# Editing a minibinder against phosphohistidine phosphatase

The target is phosphohistidine phosphatase from Photobacterium.

Target sequence: MKLLYIVRHAKSSWDDPELDDHDRPLNERGLKNAAEMASRFAAWQALPQRILCSTAERAFQTAQFFEQALHPHPTELATTVGLYTDSAHEVVSIIQSVPDEVERLMVVCHNPAINDLVVRLGLKTDNVPTCGLVVFAIEAETWELFGPENCQLLYFDYPKRLAH

Starting binder sequence: QRKMTKKEVKKAMLDVFGEENQKYQSPEELMALVATEEARKAFAAKLYEKFLKRYPDNKEGADAHMPGLLKFLARLHEDEQGR

Predicted starting complex, target first:
Amino acid sequence: MKLLYIVRHAKSSWDDPELDDHDRPLNERGLKNAAEMASRFAAWQALPQRILCSTAERAFQTAQFFEQALHPHPTELATTVGLYTDSAHEVVSIIQSVPDEVERLMVVCHNPAINDLVVRLGLKTDNVPTCGLVVFAIEAETWELFGPENCQLLYFDYPKRLAH
Amino acid sequence: QRKMTKKEVKKAMLDVFGEENQKYQSPEELMALVATEEARKAFAAKLYEKFLKRYPDNKEGADAHMPGLLKFLARLHEDEQGR
């Protein structure tokens, strides 16, 4: 059985209009929320062996908060341009190509791909907020077999979930 | 209500499981449901009751699904231990 942790990057900045979209960093609220969400996530006992994120600056910065919060747990942080996409199908293809030695995988990427993917996998929601975390158990021996028929929603968290 | 196939029962149980898990406030609360054999049986019984409340004519299908559900919850506990 495999575990998949899906993260929407934290809130990004629009302050510099000369930056390309790919290069937009986290804003002040995004930095705060990434630190908070990473701290909550570090309370899990089953932690990712690999974090795979979009090459976009906002996704990479978000992934770094998670990687740092997991210390001293060993995890590999890597980027791929394939996760800089609006397509849920492209995200699925990236996950399905992960080596089978990886049993616990985190992906950090973007909407609308995340919303489309997590709803297909069984999350009942209209939207995954920025820095939202969705966790699935995957009843498969290989990532190639990853799909809706073998996913079990375990957990959904986001920055304001506990704010009442 | 018509009798569900085995595949339809599995999908409906997955939906009930996911909906129940969305109620928890922390990973620790969620993992406590699978930590012991007694806790897993109690959680499985809760899911069974919620399924039958929604699909009252499908007791036979629910009964047939329960052994697989208990195996899944036990595997989830093992994976949460970070083996």

All structures and outcomes described here are computed predictions, and none comes from an experiment.

## Round 1: glutamine 25 to tyrosine

What does an aromatic ring do at binder loop position 25?

Prediction: The variant underperforms the starting design in silico. Gln25 makes backbone hydrogen bonds to the target's Tyr155 and Arg161 and rests against its Leu162. The tyrosine variant cannot be placed reliably, perhaps because the ring fits this spot less well. The starting design remains the parent sequence, the best so far and the base for further edits.

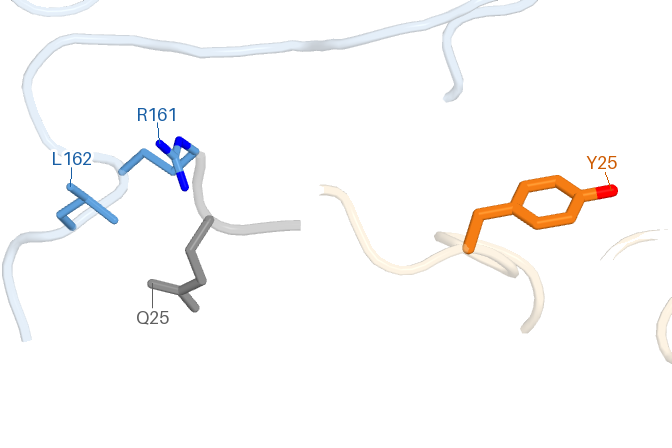
Glutamine 25 to tyrosine, overlaid on the parent's pose, with the old side chain gray, the new one orange, and target Arg161 and Leu162 blue. These views use one predicted model apiece and draw its polar contacts as dashes; the text counts only contacts that most of the models share.

## Round 2: leucine 76 to alanine

How does the binder fare with a smaller side chain at position 76 in helix 4?

Prediction: It underperforms the parent sequence by a wide margin in silico. Leu76 lies against the target's Met1 and Leu154, both nonpolar. With alanine, the binding arrangement becomes uncertain, and a lone methyl group is probably too short to fill that space. Leucine stays.

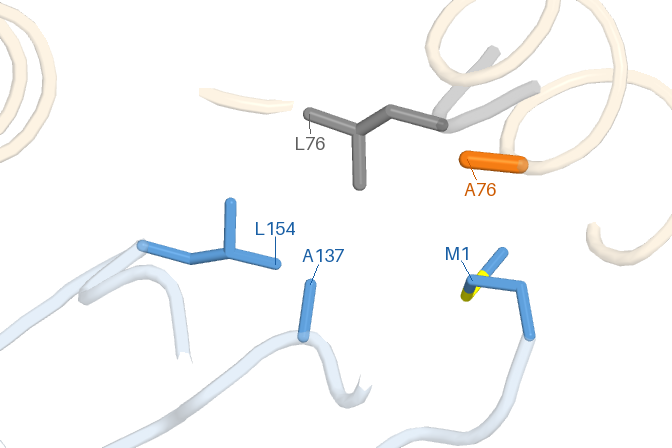
Leucine 76 to alanine, beside target Met1, Ala137 and Leu154.

## Round 3: serine 26 to methionine and arginine 75 to lysine

What follows from enlarging a loop residue while exchanging one positive side chain for another in helix 4?

Prediction: The pair underperforms in silico and is dropped. Binder Ser26 only grazes target Tyr155 and Arg161, while binder Arg75 leans on target Met1. The variant gives no dependable complex, and this round cannot separate the two edits.

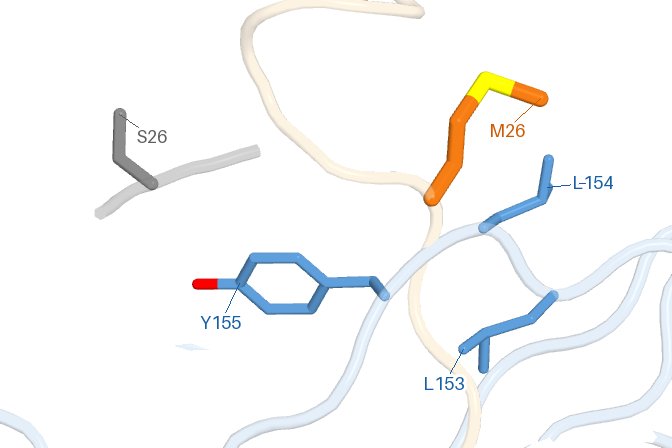
Serine 26 to methionine, overlaid on the parent's pose near target Leu153, Leu154 and Tyr155.

## Round 4: glycine 18 to methionine

What happens when position 18 in helix 1 acquires a side chain?

Prediction: Methionine underperforms glycine in silico, so the parent sequence stands. Gly18 makes only faint contact with target Leu153, and the variant's position on the target is unresolved. There may be too little room here for a long side chain.

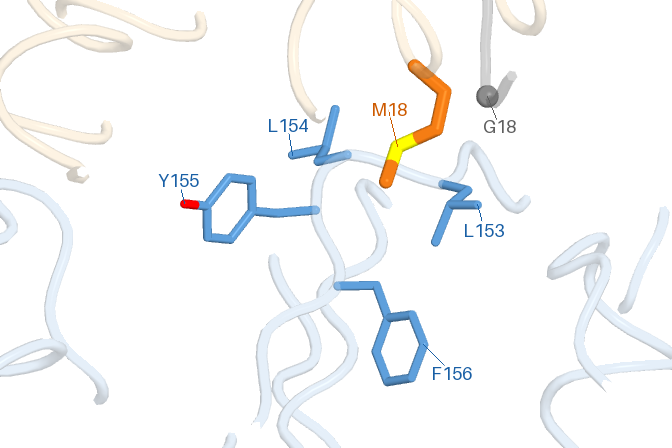
Glycine 18 to methionine, with target Leu153, Leu154, Tyr155 and Phe156.

## Round 5: glutamate 28 to tyrosine and arginine 75 to valine

How does the design respond when charged residues in helices 2 and 4 become neutral?

Prediction: In silico, it underperforms the parent sequence. Glu28 hardly reaches target Ala43, whereas Arg75 sits against target Met1. No trustworthy contacts are available for the replacements, so either or both could be responsible. Neither is kept.

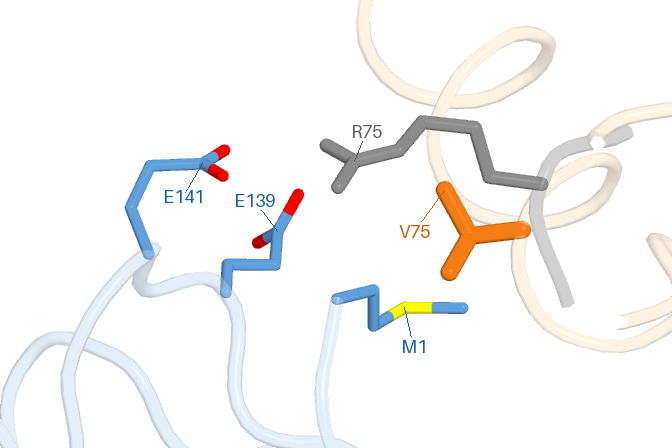
Arginine 75 to valine, overlaid on the parent's pose near target Met1, Glu139 and Glu141.

## Round 6: phenylalanine 72 to tyrosine

What is the effect of adding a hydroxyl to this ring in helix 4?

Prediction: The edit underperforms in silico and is set aside. Phe72 nestles among the target's Met1, Ala137, Glu139 and Gln152. The tyrosine variant has no clear placement. Its hydroxyl may crowd these neighbors or be buried without a hydrogen-bond partner.

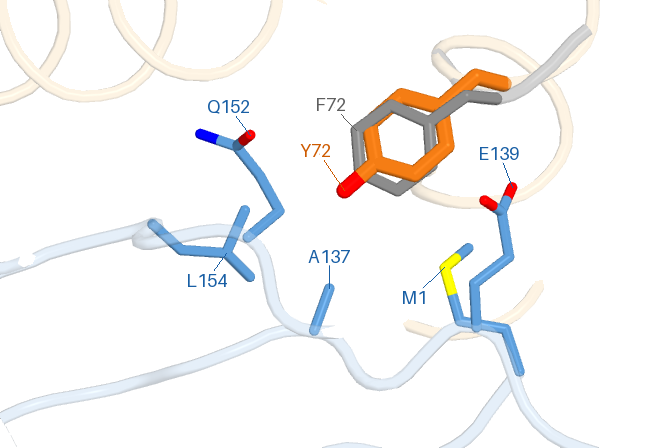
Phenylalanine 72 to tyrosine, among target Met1, Ala137, Glu139, Gln152 and Leu154.

## Round 7: phenylalanine 72 to tryptophan and leucine 76 to phenylalanine

How do two larger side chains, a turn apart on helix 4, compare with the originals?

Prediction: Together they underperform in silico, and both originals stay. Phe72 and Leu76 share target Met1, with Leu76 also reaching target Leu154. Enlarging both could overfill this patch, although the modelled complex is too uncertain to show a clash or implicate one edit.

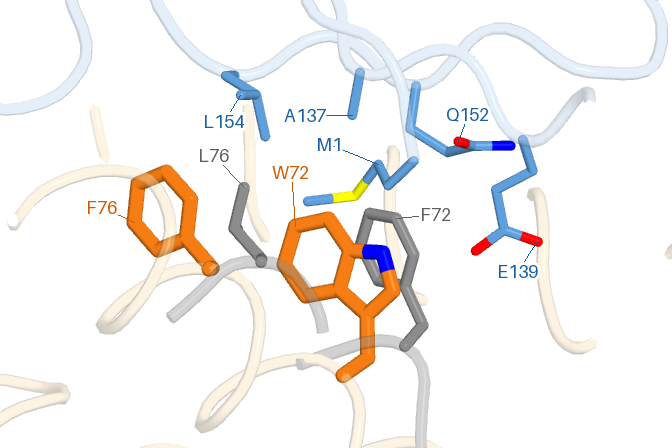
Phenylalanine 72 to tryptophan and leucine 76 to phenylalanine, with target Met1, Ala137, Glu139, Gln152 and Leu154.

## Round 8: methionine 31 to phenylalanine

What comes of replacing a flexible chain with a ring in helix 2?

Prediction: The variant roughly matches the parent sequence in silico. Met31 just brushes target Trp44, and Phe31 finds no consistent partner, which may explain why the exchange matters little. Elsewhere, binder Gln22 loses contact with target Leu123. Methionine is retained.

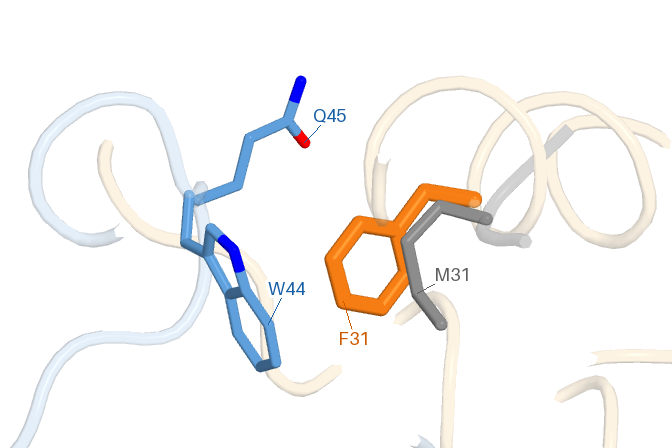
Methionine 31 to phenylalanine, near target Trp44 and Gln45.

## Round 9: phenylalanine 17 to leucine

How does a branched nonpolar side chain compare with the ring at position 17 in helix 1?

Prediction: Leucine underperforms in silico and is not adopted. Phe17 presses against target Gln152 and Leu154, while the variant settles into no reliable arrangement. A broad, flat ring plausibly covers this stretch of strand more fully.

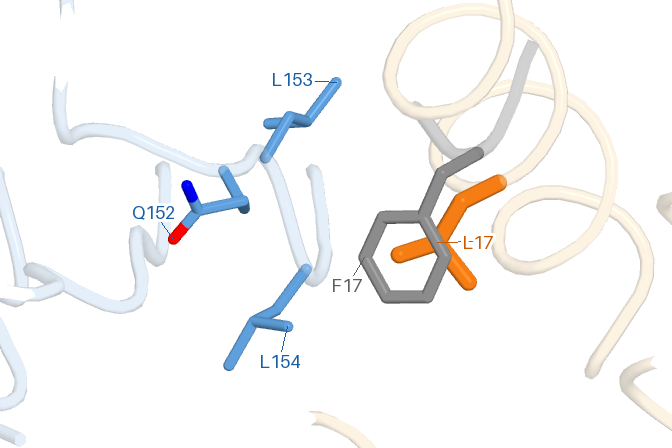
Phenylalanine 17 to leucine, facing target Gln152, Leu153 and Leu154.

## Round 10: glutamate 28 to proline and leucine 30 to methionine

What do these two edits in helix 2 do together?

Prediction: The combination underperforms in silico, leaving the parent sequence unchanged. Glu28 skims target Ala43, and Leu30 meets target Leu154. Proline restricts the backbone and methionine changes the shape of a nonpolar side chain, but without a credible complex the cause remains open.

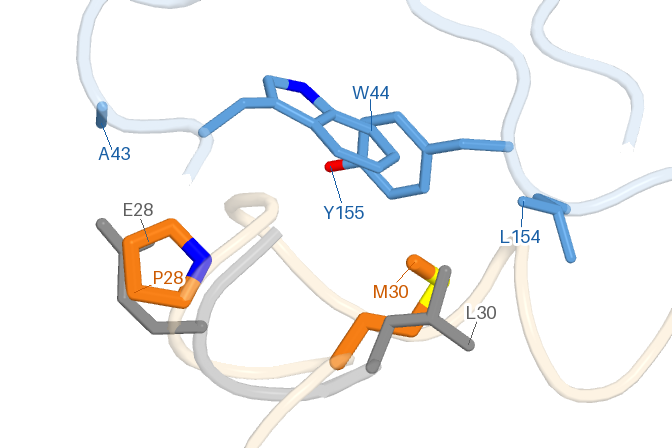
Glutamate 28 to proline and leucine 30 to methionine, with target Ala43, Trp44, Leu154 and Tyr155.

## Round 11: glutamine 25 to serine and serine 26 to alanine

What happens when two adjacent loop residues shrink?

Prediction: This variant underperforms in silico and is discarded. Gln25 hydrogen-bonds through its backbone to target Tyr155 and Arg161, which Ser26 touches lightly. The new contacts cannot be read with confidence. Serine might miss the contact Gln25 makes with target Leu162, though either edit could disturb the loop.

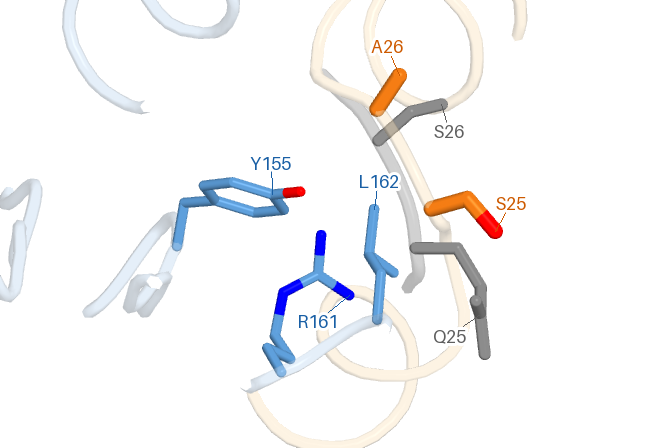
Glutamine 25 to serine and serine 26 to alanine, beside target Tyr155, Arg161 and Leu162.

## Round 12: aspartate 79 to alanine

What is the result of removing a negative charge at position 79 in helix 4?

Prediction: Alanine outperforms aspartate by a wide margin in silico, and the variant becomes the parent sequence. Both residues contact target Met1, but a small nonpolar group probably suits that neighbor better than a charge that needs water around it. The gain comes even though binder Gln22, Leu30 and Arg75 lose their packing against target Leu123, Leu154 and Met1, respectively.

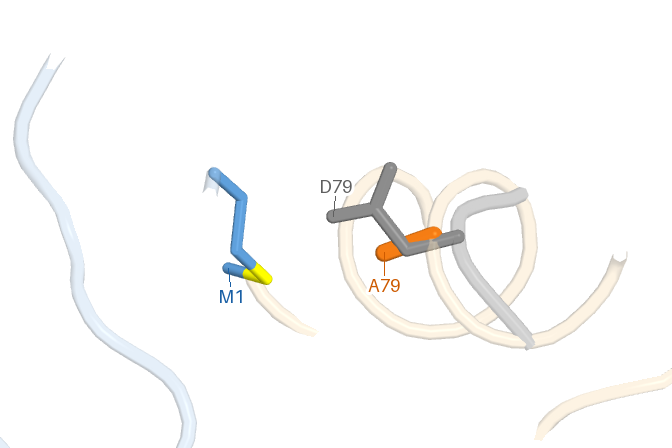
Aspartate 79 to alanine, next to target Met1.

## Round 13: phenylalanine 17 to arginine

With Ala79 in place, how does a positive side chain fare at position 17 in helix 1?

Prediction: It underperforms the parent sequence in silico. Phe17 now rests on target Leu154, whereas Arg17 lies against target Gln152 and hydrogen-bonds to it. The polar bond apparently does not repay the lost nonpolar contact, so phenylalanine stays.

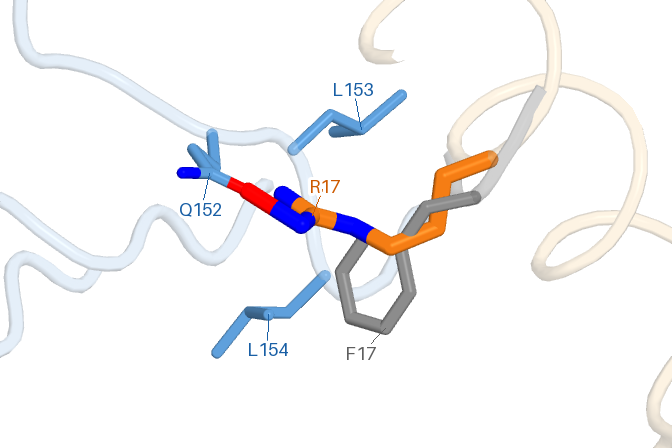
Phenylalanine 17 to arginine, with target Gln152, Leu153 and Leu154.

## Round 14: arginine 75 to valine

What does this helix 4 edit do on its own?

Prediction: Valine underperforms heavily in silico and is rejected. In the current parent sequence, Arg75 forms a salt bridge with target Glu139. Val75 touches target Met1 instead. Losing the charge pair is a likely cost, and valine is also generally less comfortable in a helix.

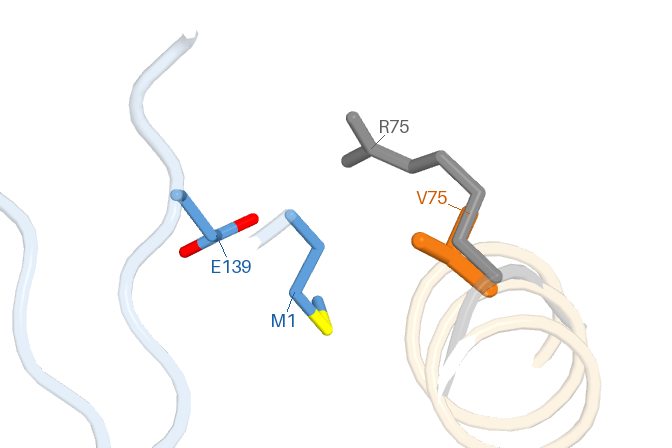
Arginine 75 to valine, near target Met1 and Glu139.

## Round 15: serine 26 to methionine

How does this loop edit behave without an accompanying change?

Prediction: In silico, the variant greatly underperforms the parent sequence, and serine is kept. Ser26 has only a glancing contact with target Tyr155, yet methionine leaves the binder without a well-defined placement. So slight a contact does not explain the loss, although the loop's shape may depend on serine.

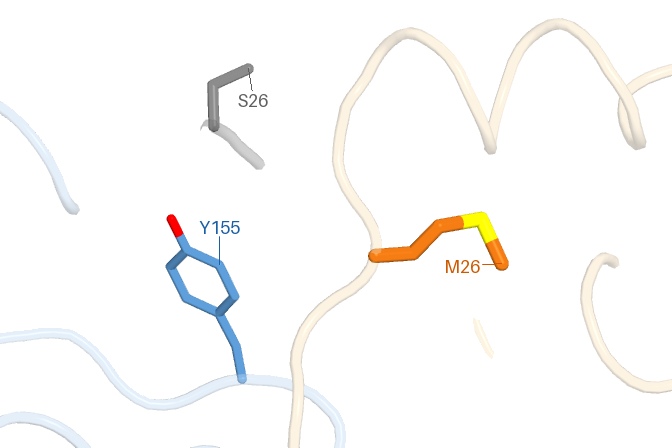
Serine 26 to methionine, overlaid on the parent's pose beside target Tyr155.

## Round 16: alanine 79 to arginine

What does a long, positive side chain do at position 79 in helix 4?

Prediction: Arginine underperforms alanine by a large margin in silico and is not carried forward. Ala79 simply touches target Met1. Arg79 contacts the target's Met1, Leu3 and Glu103, adding a hydrogen bond to the Met1 backbone and a salt bridge with Glu103. Binder Glu80 also gains contact with target Ala46. These additions do not account for the result, but since aspartate also trails alanine, charge or bulk may be costly here.

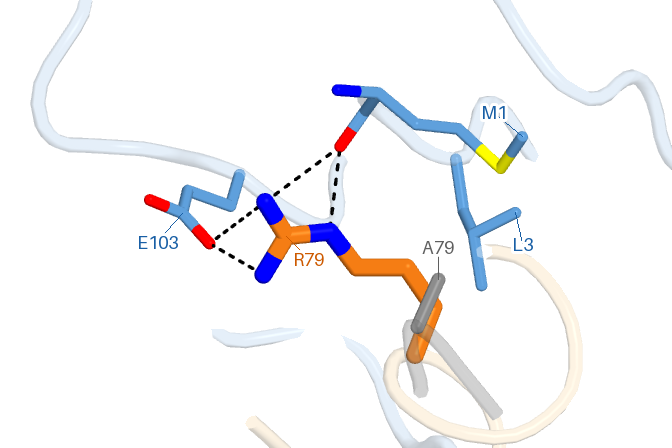
Alanine 79 to arginine, with target Met1, Leu3 and Glu103.

## Round 17: leucine 14 to arginine

What does the same side chain do at position 14 in helix 1?

Prediction: Here arginine strongly outperforms leucine in silico and joins Ala79 in the parent sequence. Leu14 lies against target Gln152. Arg14 keeps that contact, adds a backbone hydrogen bond to the same residue, and hydrogen-bonds to the backbone of target Pro148 and Glu149. Its length and hydrogen-bond donors probably suit the carbonyl oxygens of this target loop. Binder Asp15 also gains a salt bridge with target Lys124.

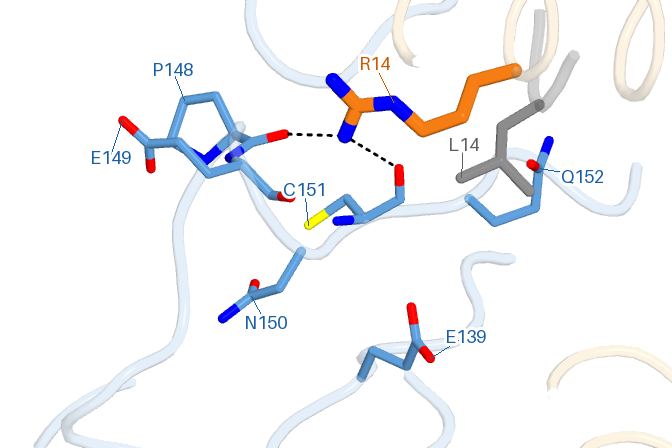
Leucine 14 to arginine, with target Glu139 and the stretch from Pro148 to Gln152.

## Round 18: tyrosine 24 to leucine and leucine 30 to valine

How do smaller side chains in the loop and helix 2 fare together?

Prediction: The pair outperforms the parent sequence in silico, and both edits are kept. Tyr24 makes backbone hydrogen bonds to target Tyr155 and Arg161, and Leu24 retains only the latter. Val30, like Leu30 in this parent, sits against target Trp44 and Tyr155.

Elsewhere, binder Glu19, Asn21 and Gln22 gain packing against target Lys124, Leu154 and Leu123, respectively. Binder Asp15 lets go of target Lys124, and binder Gln22 loses its hydrogen bond to the backbone of target Phe156. The benefit may come from helix 1 settling differently, but neither edit can be credited alone.

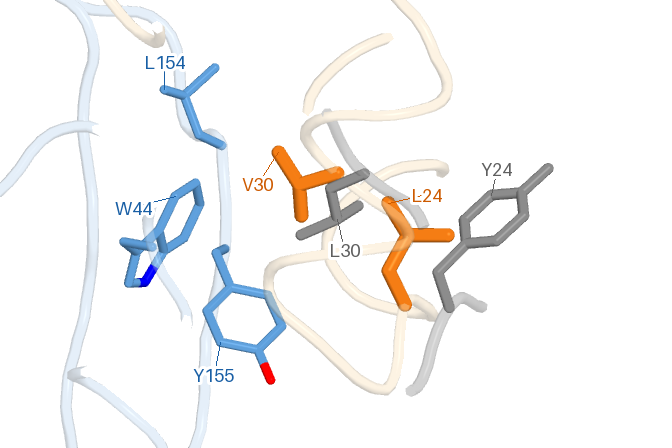
Tyrosine 24 to leucine and leucine 30 to valine, with target Trp44, Leu154 and Tyr155.

## The design with Arg14, Leu24, Val30 and Ala79

The best design overall combines leucine 14 to arginine, tyrosine 24 to leucine, leucine 30 to valine and aspartate 79 to alanine. It far outperforms the starting design in silico, and its interface is predicted with confidence.

Final binder sequence: QRKMTKKEVKKAMRDVFGEENQKLQSPEEVMALVATEEARKAFAAKLYEKFLKRYPDNKEGADAHMPGLLKFLARLHEAEQGR

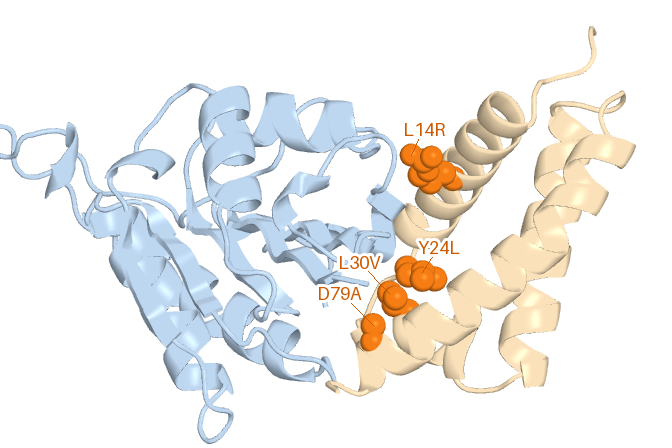
The whole final complex, with the target pale blue, the binder pale orange, and side chains that differ from the start as orange spheres.

## What this target wants from a binder

Around the target's Met1 and Leu154, the predictions favor nonpolar binder side chains of particular sizes: phenylalanine at 17 and 72, leucine at 76 and alanine at 79. They favor arginine at 14, which reaches the backbone of target Pro148 and Glu149, and at 75, although its salt bridge with target Glu139 does not appear in the final complex.

The binder loop at 24 to 26 holds target Tyr155 and Arg161 through backbone hydrogen bonds, with Gln25 and Ser26 preferred among the variants tried. Nearby, binder Pro27 and Val30 cover target Trp44 and Tyr155. Binder Leu24 and Val30 are supported only as a pair.

The predictions argue against leucine or arginine at binder position 17, methionine at 18 or 26, tyrosine at 25 or 72, valine at 75, alanine at 76, and aspartate or arginine at 79. They appear to favor a side chain whose size and polarity fit its surroundings over one that merely adds contacts.